The target is an SH2 domain-containing protein from Alphaproteobacteria.

Target sequence: MCTVDSALQDDCISLVQRRDAEGAYLIRIGTLQTVVTISLRRTWGSRTAFRQSHAIKTPRQPCPNWSCAPEAETPGDALRKAIIGLTMHYRKAVGEGHSPAEEWLVPGN

Starting minibinder: MSAAEREAELARLRAEFDRVKAEVYRKLHDNPMSPAAKEHRSEAWDLNAGKGDAETIAEVREYIRRVKRILRAL

A model of the two together, with the target as the first chain:
């Protein structure tokens, strides 16, 4: 089980603002300046749904990483799922020699 | 309707929403750049993110109606 605190410890993100009471987490990814907002909401069965202002589409992807299952058991798990969905593709593209570009971040959801 | 009957009906309707939503998301995943996917993706995600706000039988039925309309368009 992942906590909100531990989900935010990903070294590929910078925390811009944390609004736990509102379930909102404003982050930057790598060297990109665009602020990505991840919003958590309680849903049926005490699960947590998430939304994100942006999805990622790097040169290594055929389409943006729009999630097929934007929810998880707990707020921490949901936040981690949203963050990994962004950082995994960022790390892969950078690791394969692509220069980070703001246009990788496209409208989310 | 008794409280127990209301809870059972809500559970049934919520399961129905989730079943239809899963099929919508599967179709969106399989053809993410199709004109229908581009047109309906945002609403499909909004419905899922907001479904926890649907507290009454009538509200859940409205969510089901909307997600079925999306499924038919995909």

All structures and binding effects here are computed predictions, not measurements.

## Mutant 1: W45->S/N48->V

In the starting design, our first baseline, binder W45 rests against target W66, S67 and N109, while N48 grazes target A49, P70 and E71. Predicted affinity falls, and no reliable binding mode emerges. Losing the broad indole surface may be responsible, but the two mutations cannot be separated.

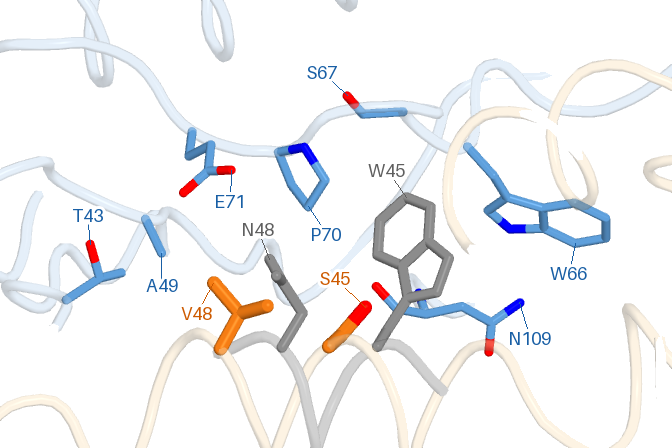
W45->S/N48->V near target W66, S67, P70 and N109, with old side chains gray, new ones orange and target residues blue. In every panel, a dashed line is a polar contact in that particular model; the text goes by what most predictions agree on, which may be fewer bonds.

## Mutant 2: Y25->F

Binder Y25, in helix 1, lies against target C68 and P70. Removing its hydroxyl is predicted to boost binding, and this mutant becomes the baseline. F25 keeps both contacts, while binder W45 trades target W66 for R51. A plain phenyl ring probably suits this nonpolar patch better.

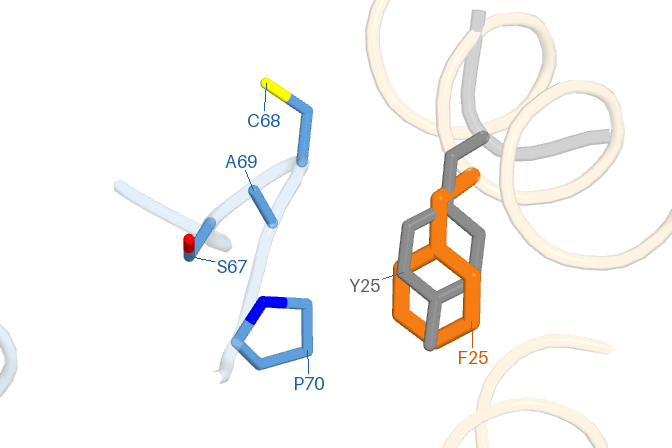
Y25->F beside target C68 and P70.

## Mutant 3: R14->Q

Binder R14, in helix 1, leans on target W44. The mutant ranks far lower and cannot be placed with confidence. Arginine's long chain and flat, cationic tip may cover the indole in a way glutamine cannot.

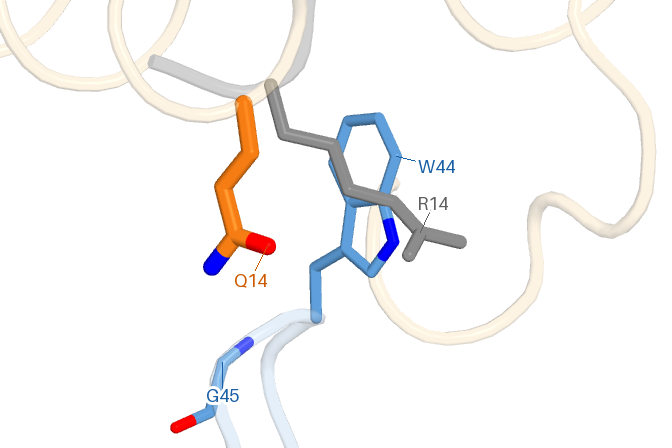
R14->Q beside target W44 and G45.

## Mutant 4: F17->V/K21->E

In helix 1, binder F17 contacts target W44, and K21 forms a salt bridge with target E71. Predicted affinity is about unchanged, so the baseline stays. V17 still reaches W44, while E21 faces a like charge in E71. A new salt bridge from binder D18 to target R47 may offset that repulsion.

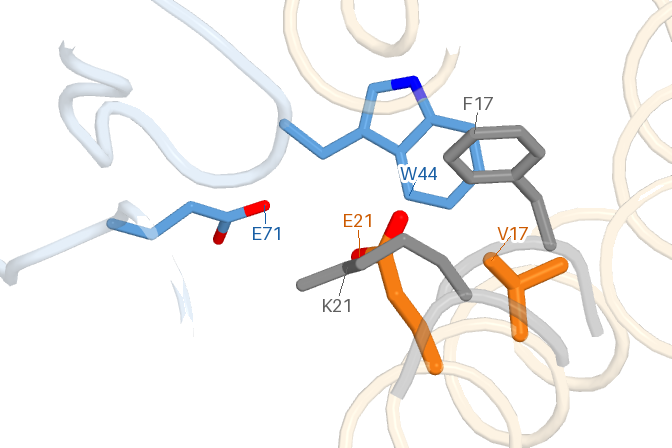
F17->V/K21->E beside target W44 and E71.

## Mutant 5: D46->W/V60->Y

Binder D46, in helix 2, pairs with the charge of target R51, and V60, in helix 3, touches target W44. The calculation strongly disfavors this mutant and finds no dependable complex. Either the missing salt bridge or crowding by larger rings could explain it.

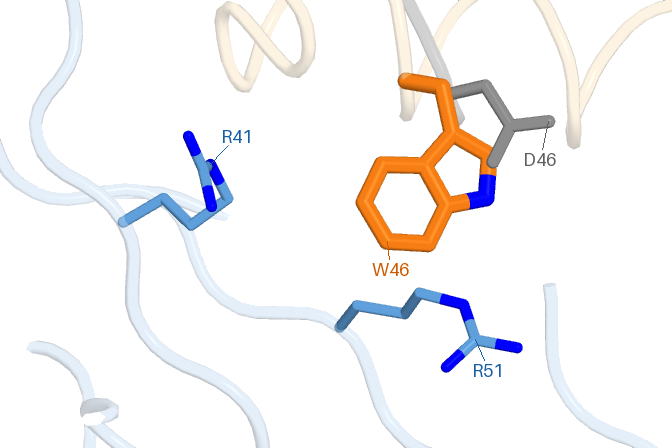
D46->W beside target R41 and R51.

## Mutant 6: P32->D/N48->L

Binder loop residue P32 sits against target C63 and W66, while N48 skims target T43, A49, P70 and E71. Predicted affinity falls sharply, leaving the binding mode uncertain. Proline may hold the loop in shape, or position 48 may need its small amide.

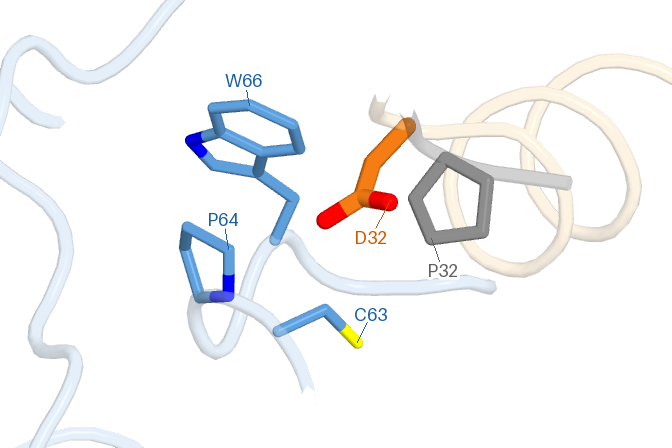
P32->D beside target C63, P64 and W66.

## Mutant 7: N48->K

Now binder N48 changes alone, at the same lightly contacting spot in helix 2. The mutant ranks far lower, with no convincing placement. A long, charged side chain may not fit here: sparse contact does not mean a position is free to vary.

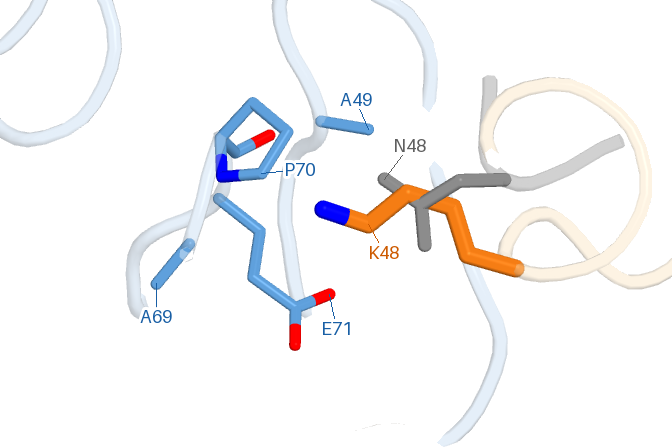
N48->K beside target A49, P70 and E71.

## Mutant 8: D18->N

Binder D18, in helix 1, touches target W44 and lies near the like charge of target E71. Neutralizing it is predicted to diminish binding greatly, and no trustworthy complex results. Relieving repulsion might have been expected to help, so the contacts do not explain this outcome.

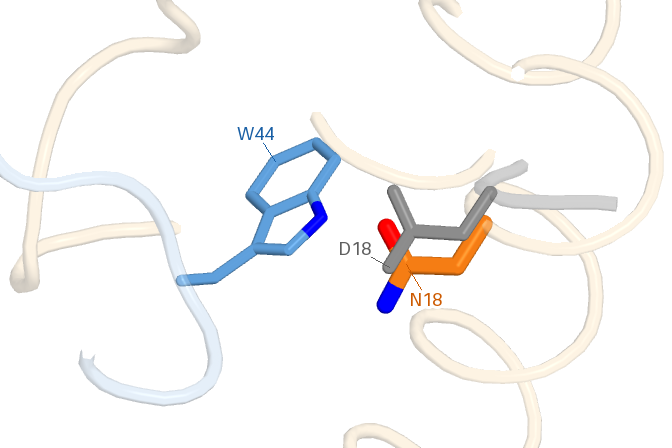
D18->N beside target W44.

## Mutant 9: R14->N/G50->W

Binder R14 lies on target W44, and G50, in helix 2, just reaches target R41. The pair is heavily disfavored by the calculation, which settles on no bound arrangement. Shortening R14 may be enough, as in mutant 3, so the effect of the added tryptophan is unknown.

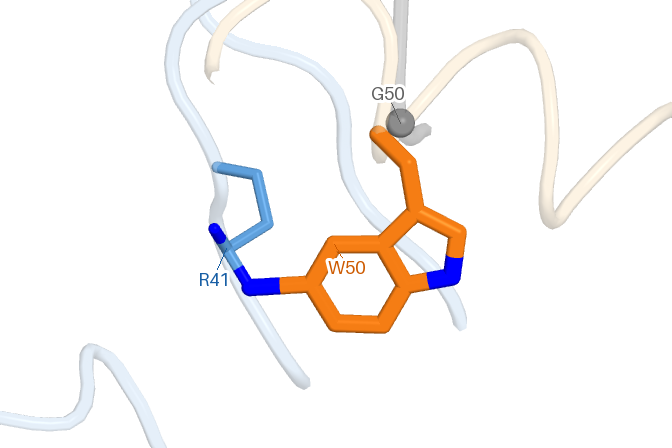
G50->W beside target R41.

## Mutant 10: W45->D/A54->W

Binder W45 spans target F50, R51, S67, P70 and N109, while loop residue A54 brushes target W44. Predicted affinity falls steeply, and docking becomes unreliable. Aspartate may be too short to replace the indole, or position 54 may lack room for a ring.

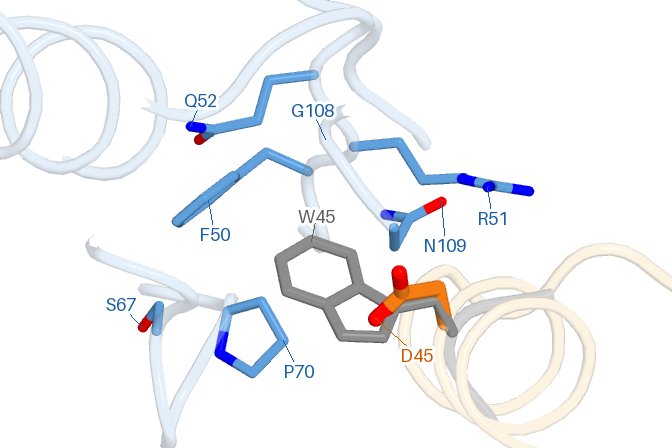
W45->D laid onto the earlier design's pose, near target F50, R51, S67, P70 and N109.

## Mutant 11: R14->F/A49->Q

Binder R14 contacts target W44, and binder A49, in helix 2, contacts target R51. This mutant ranks far below the baseline and lacks a well-defined complex. An aromatic ring may be a poor substitute for arginine, though the longer side chain at 49 could also interfere.

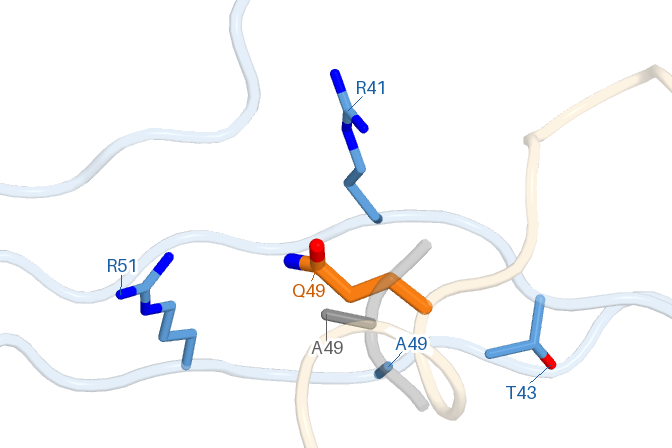
Binder A49->Q beside target R41, T43, A49 and R51.

## Mutant 12: R41->S/A54->Y

Binder R41, in helix 2, lies along target W66 and N109, and A54 is at the edge of target W44. The mutations are predicted to diminish binding severely, with no secure placement. Serine probably cannot cover W66, and bulk at 54 is again a suspect.

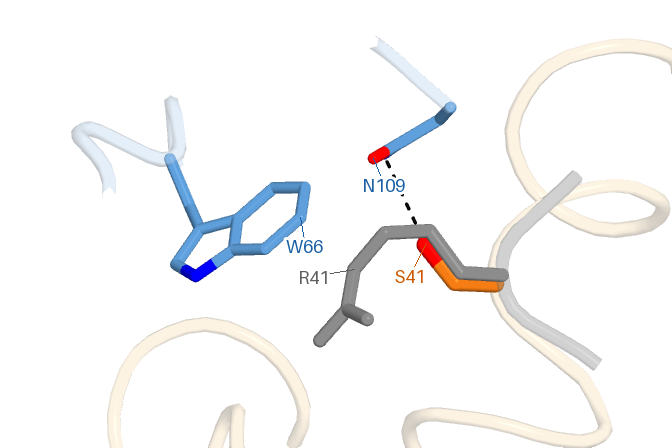
Binder R41->S beside target W66 and N109.

## Mutant 13: F25->L/K51->F

Binder F25 covers target C68 and P70. Binder K51, in helix 2, touches target T43 and W44, makes a backbone hydrogen bond to W44 and forms a salt bridge with E71. Predicted affinity falls a long way, and the interface cannot be modelled reliably. Losing lysine's charge, the ring at 25, or both is the likely cause.

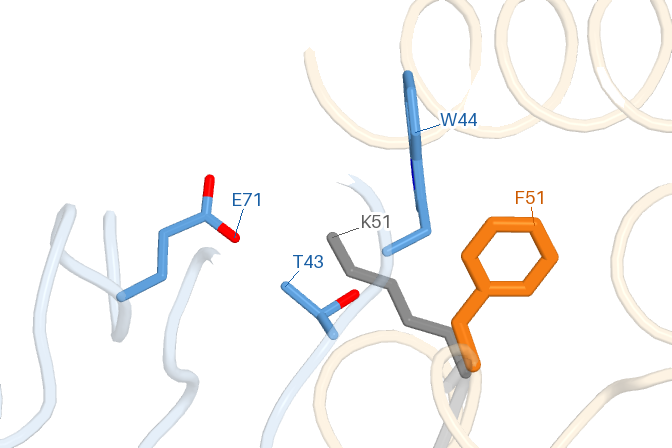
K51->F beside target T43, W44 and E71.

## Mutant 14: W45->Q/A49->T

Binder W45 and A49 both meet target R51, and W45 also covers target F50, S67, P70 and N109. Predicted affinity rises, making this the new baseline.

Q45 hydrogen-bonds to target R51 and stays against N109, while T49 makes only light contacts. Hydrogen bonds also appear from binder D18 to target W44, S42 to target R51, and N48 to the backbone of target P70, although binder K51 loses its backbone bond to W44. This polar network plausibly outweighs the lost aromatic surface, but neither mutation can take sole credit.

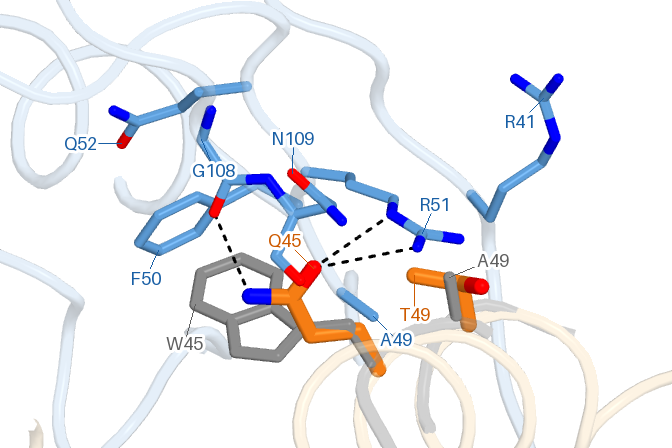
W45->Q/A49->T near target F50, R51, Q52 and N109.

## Mutant 15: M33->E/R41->M

Binder loop residue M33 contacts target C63 and W66, and binder R41 contacts target W66 and N109. The calculation strongly favors this mutant, which becomes the baseline.

E33 now rests on target P64, and M41 on target W66 and G108. Binder Q45 leaves N109 and hydrogen-bonds to the backbone of target Q52, while T49 settles against target R41 and A49. Methionine may offer W66 a better nonpolar partner and help seat helix 2, though its effect is not isolated from that of E33.

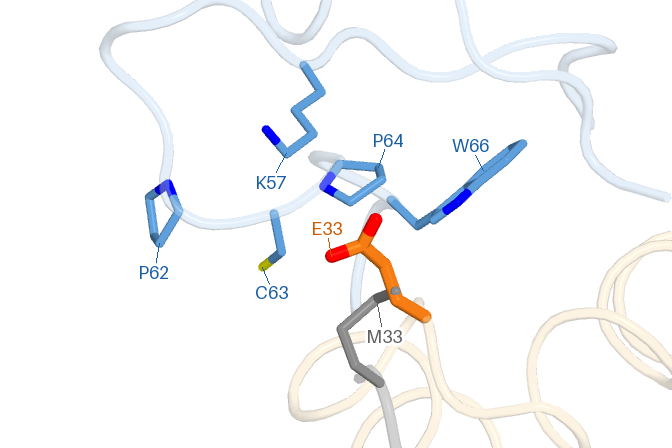
M33->E near target K57, C63, P64 and W66.

## Mutant 16: Q45->M

Binder Q45 lies against target R51 and bonds to the backbone of Q52. With methionine, the design ranks far lower. M45 turns to target W66 and N109, and binder T49 loses its packing against target R41, A49 and F50. The amide probably helps hold helix 2 against these strands, which a similarly sized nonpolar chain fails to do.

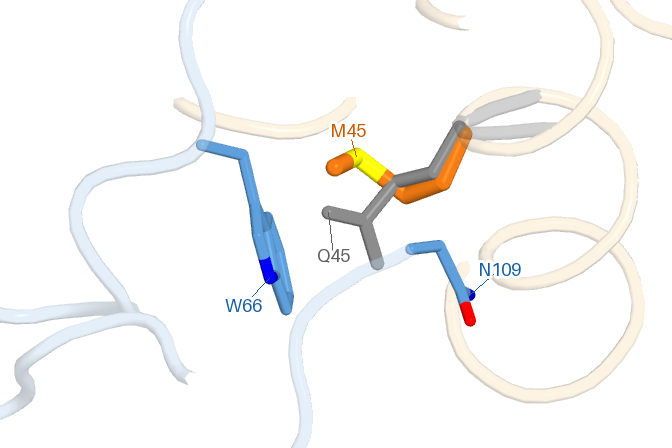
Q45->M near target W66 and N109, with the old binder laid onto the new pose.

## Mutant 17: K38->F/D53->S

In helix 2, binder K38 grazes target G108 and N109, and D53 forms a salt bridge with target R41. The ranking hardly moves, and the baseline is kept. F38 only skims G108, and S53 has no lasting contact. Either the lost bridge matters little, or a new one between binder E33 and target K57 compensates.

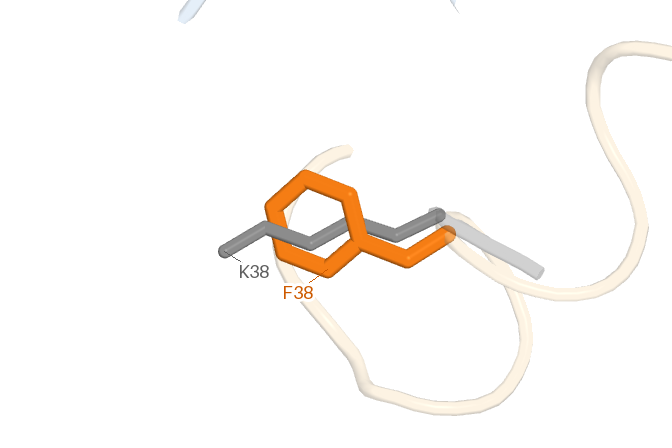
K38->F, with no target residue near enough to draw.

## Mutant 18: S42->R

Binder S42, in helix 2, hydrogen-bonds to target R51 and touches N109. Predicted affinity holds roughly steady, and the mutation is not carried forward. R42 keeps the N109 contact, but the bond to R51 disappears, as does that from binder Q45 to target Q52. Neither seems indispensable, so the Q52 bond alone is unlikely to explain mutant 16.

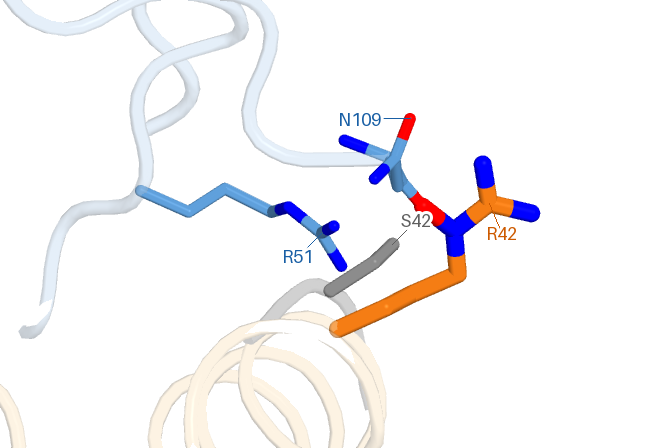
S42->R beside target R51 and N109.

## What the target wants

The best design is mutant 15, which carries Y25->F/M33->E/R41->M/W45->Q/A49->T and ranks far higher than the start.

Final sequence: MSAAEREAELARLRAEFDRVKAEVFRKLHDNPESPAAKEHMSEAQDLNTGKGDAETIAEVREYIRRVKRILRAL

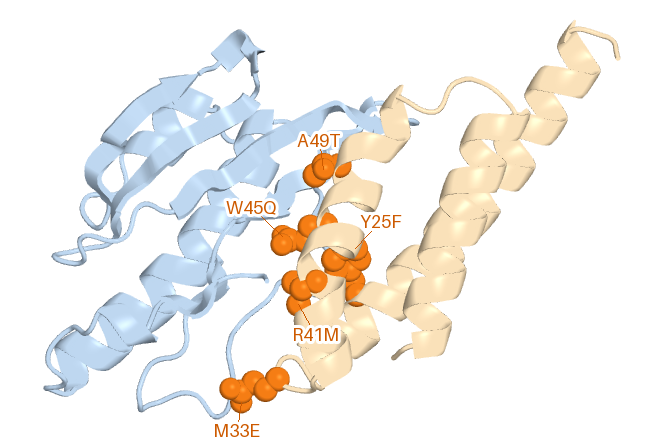
The final complex, with the target pale blue, the binder pale orange and side chains that differ from the start as orange spheres.

The predictions favor surrounding target W44 with binder R14, F17, D18, K51 and V60. Single mutations support arginine at 14 and aspartate at 18, whereas a smaller side chain at 17 is tolerated alongside a charge reversal at 21.

Along the target loop from C63 to P70, they favor nonpolar packing, with phenylalanine at binder position 25 and methionine at 41, the latter tested only with glutamate at 33. Around target R51, they favor a polar face on helix 2: glutamine at 45 together with threonine at 49, beside the D46 salt bridge. Nearby, asparagine at 48 reaches the backbone of target P70.

The calculation disfavors amides at binder positions 14 and 18, methionine at 45 and lysine at 48. Very short side chains at 41 or 45, and aromatic rings at 46, 50, 51, 54 or 60, also look risky, though that evidence comes only from double mutants.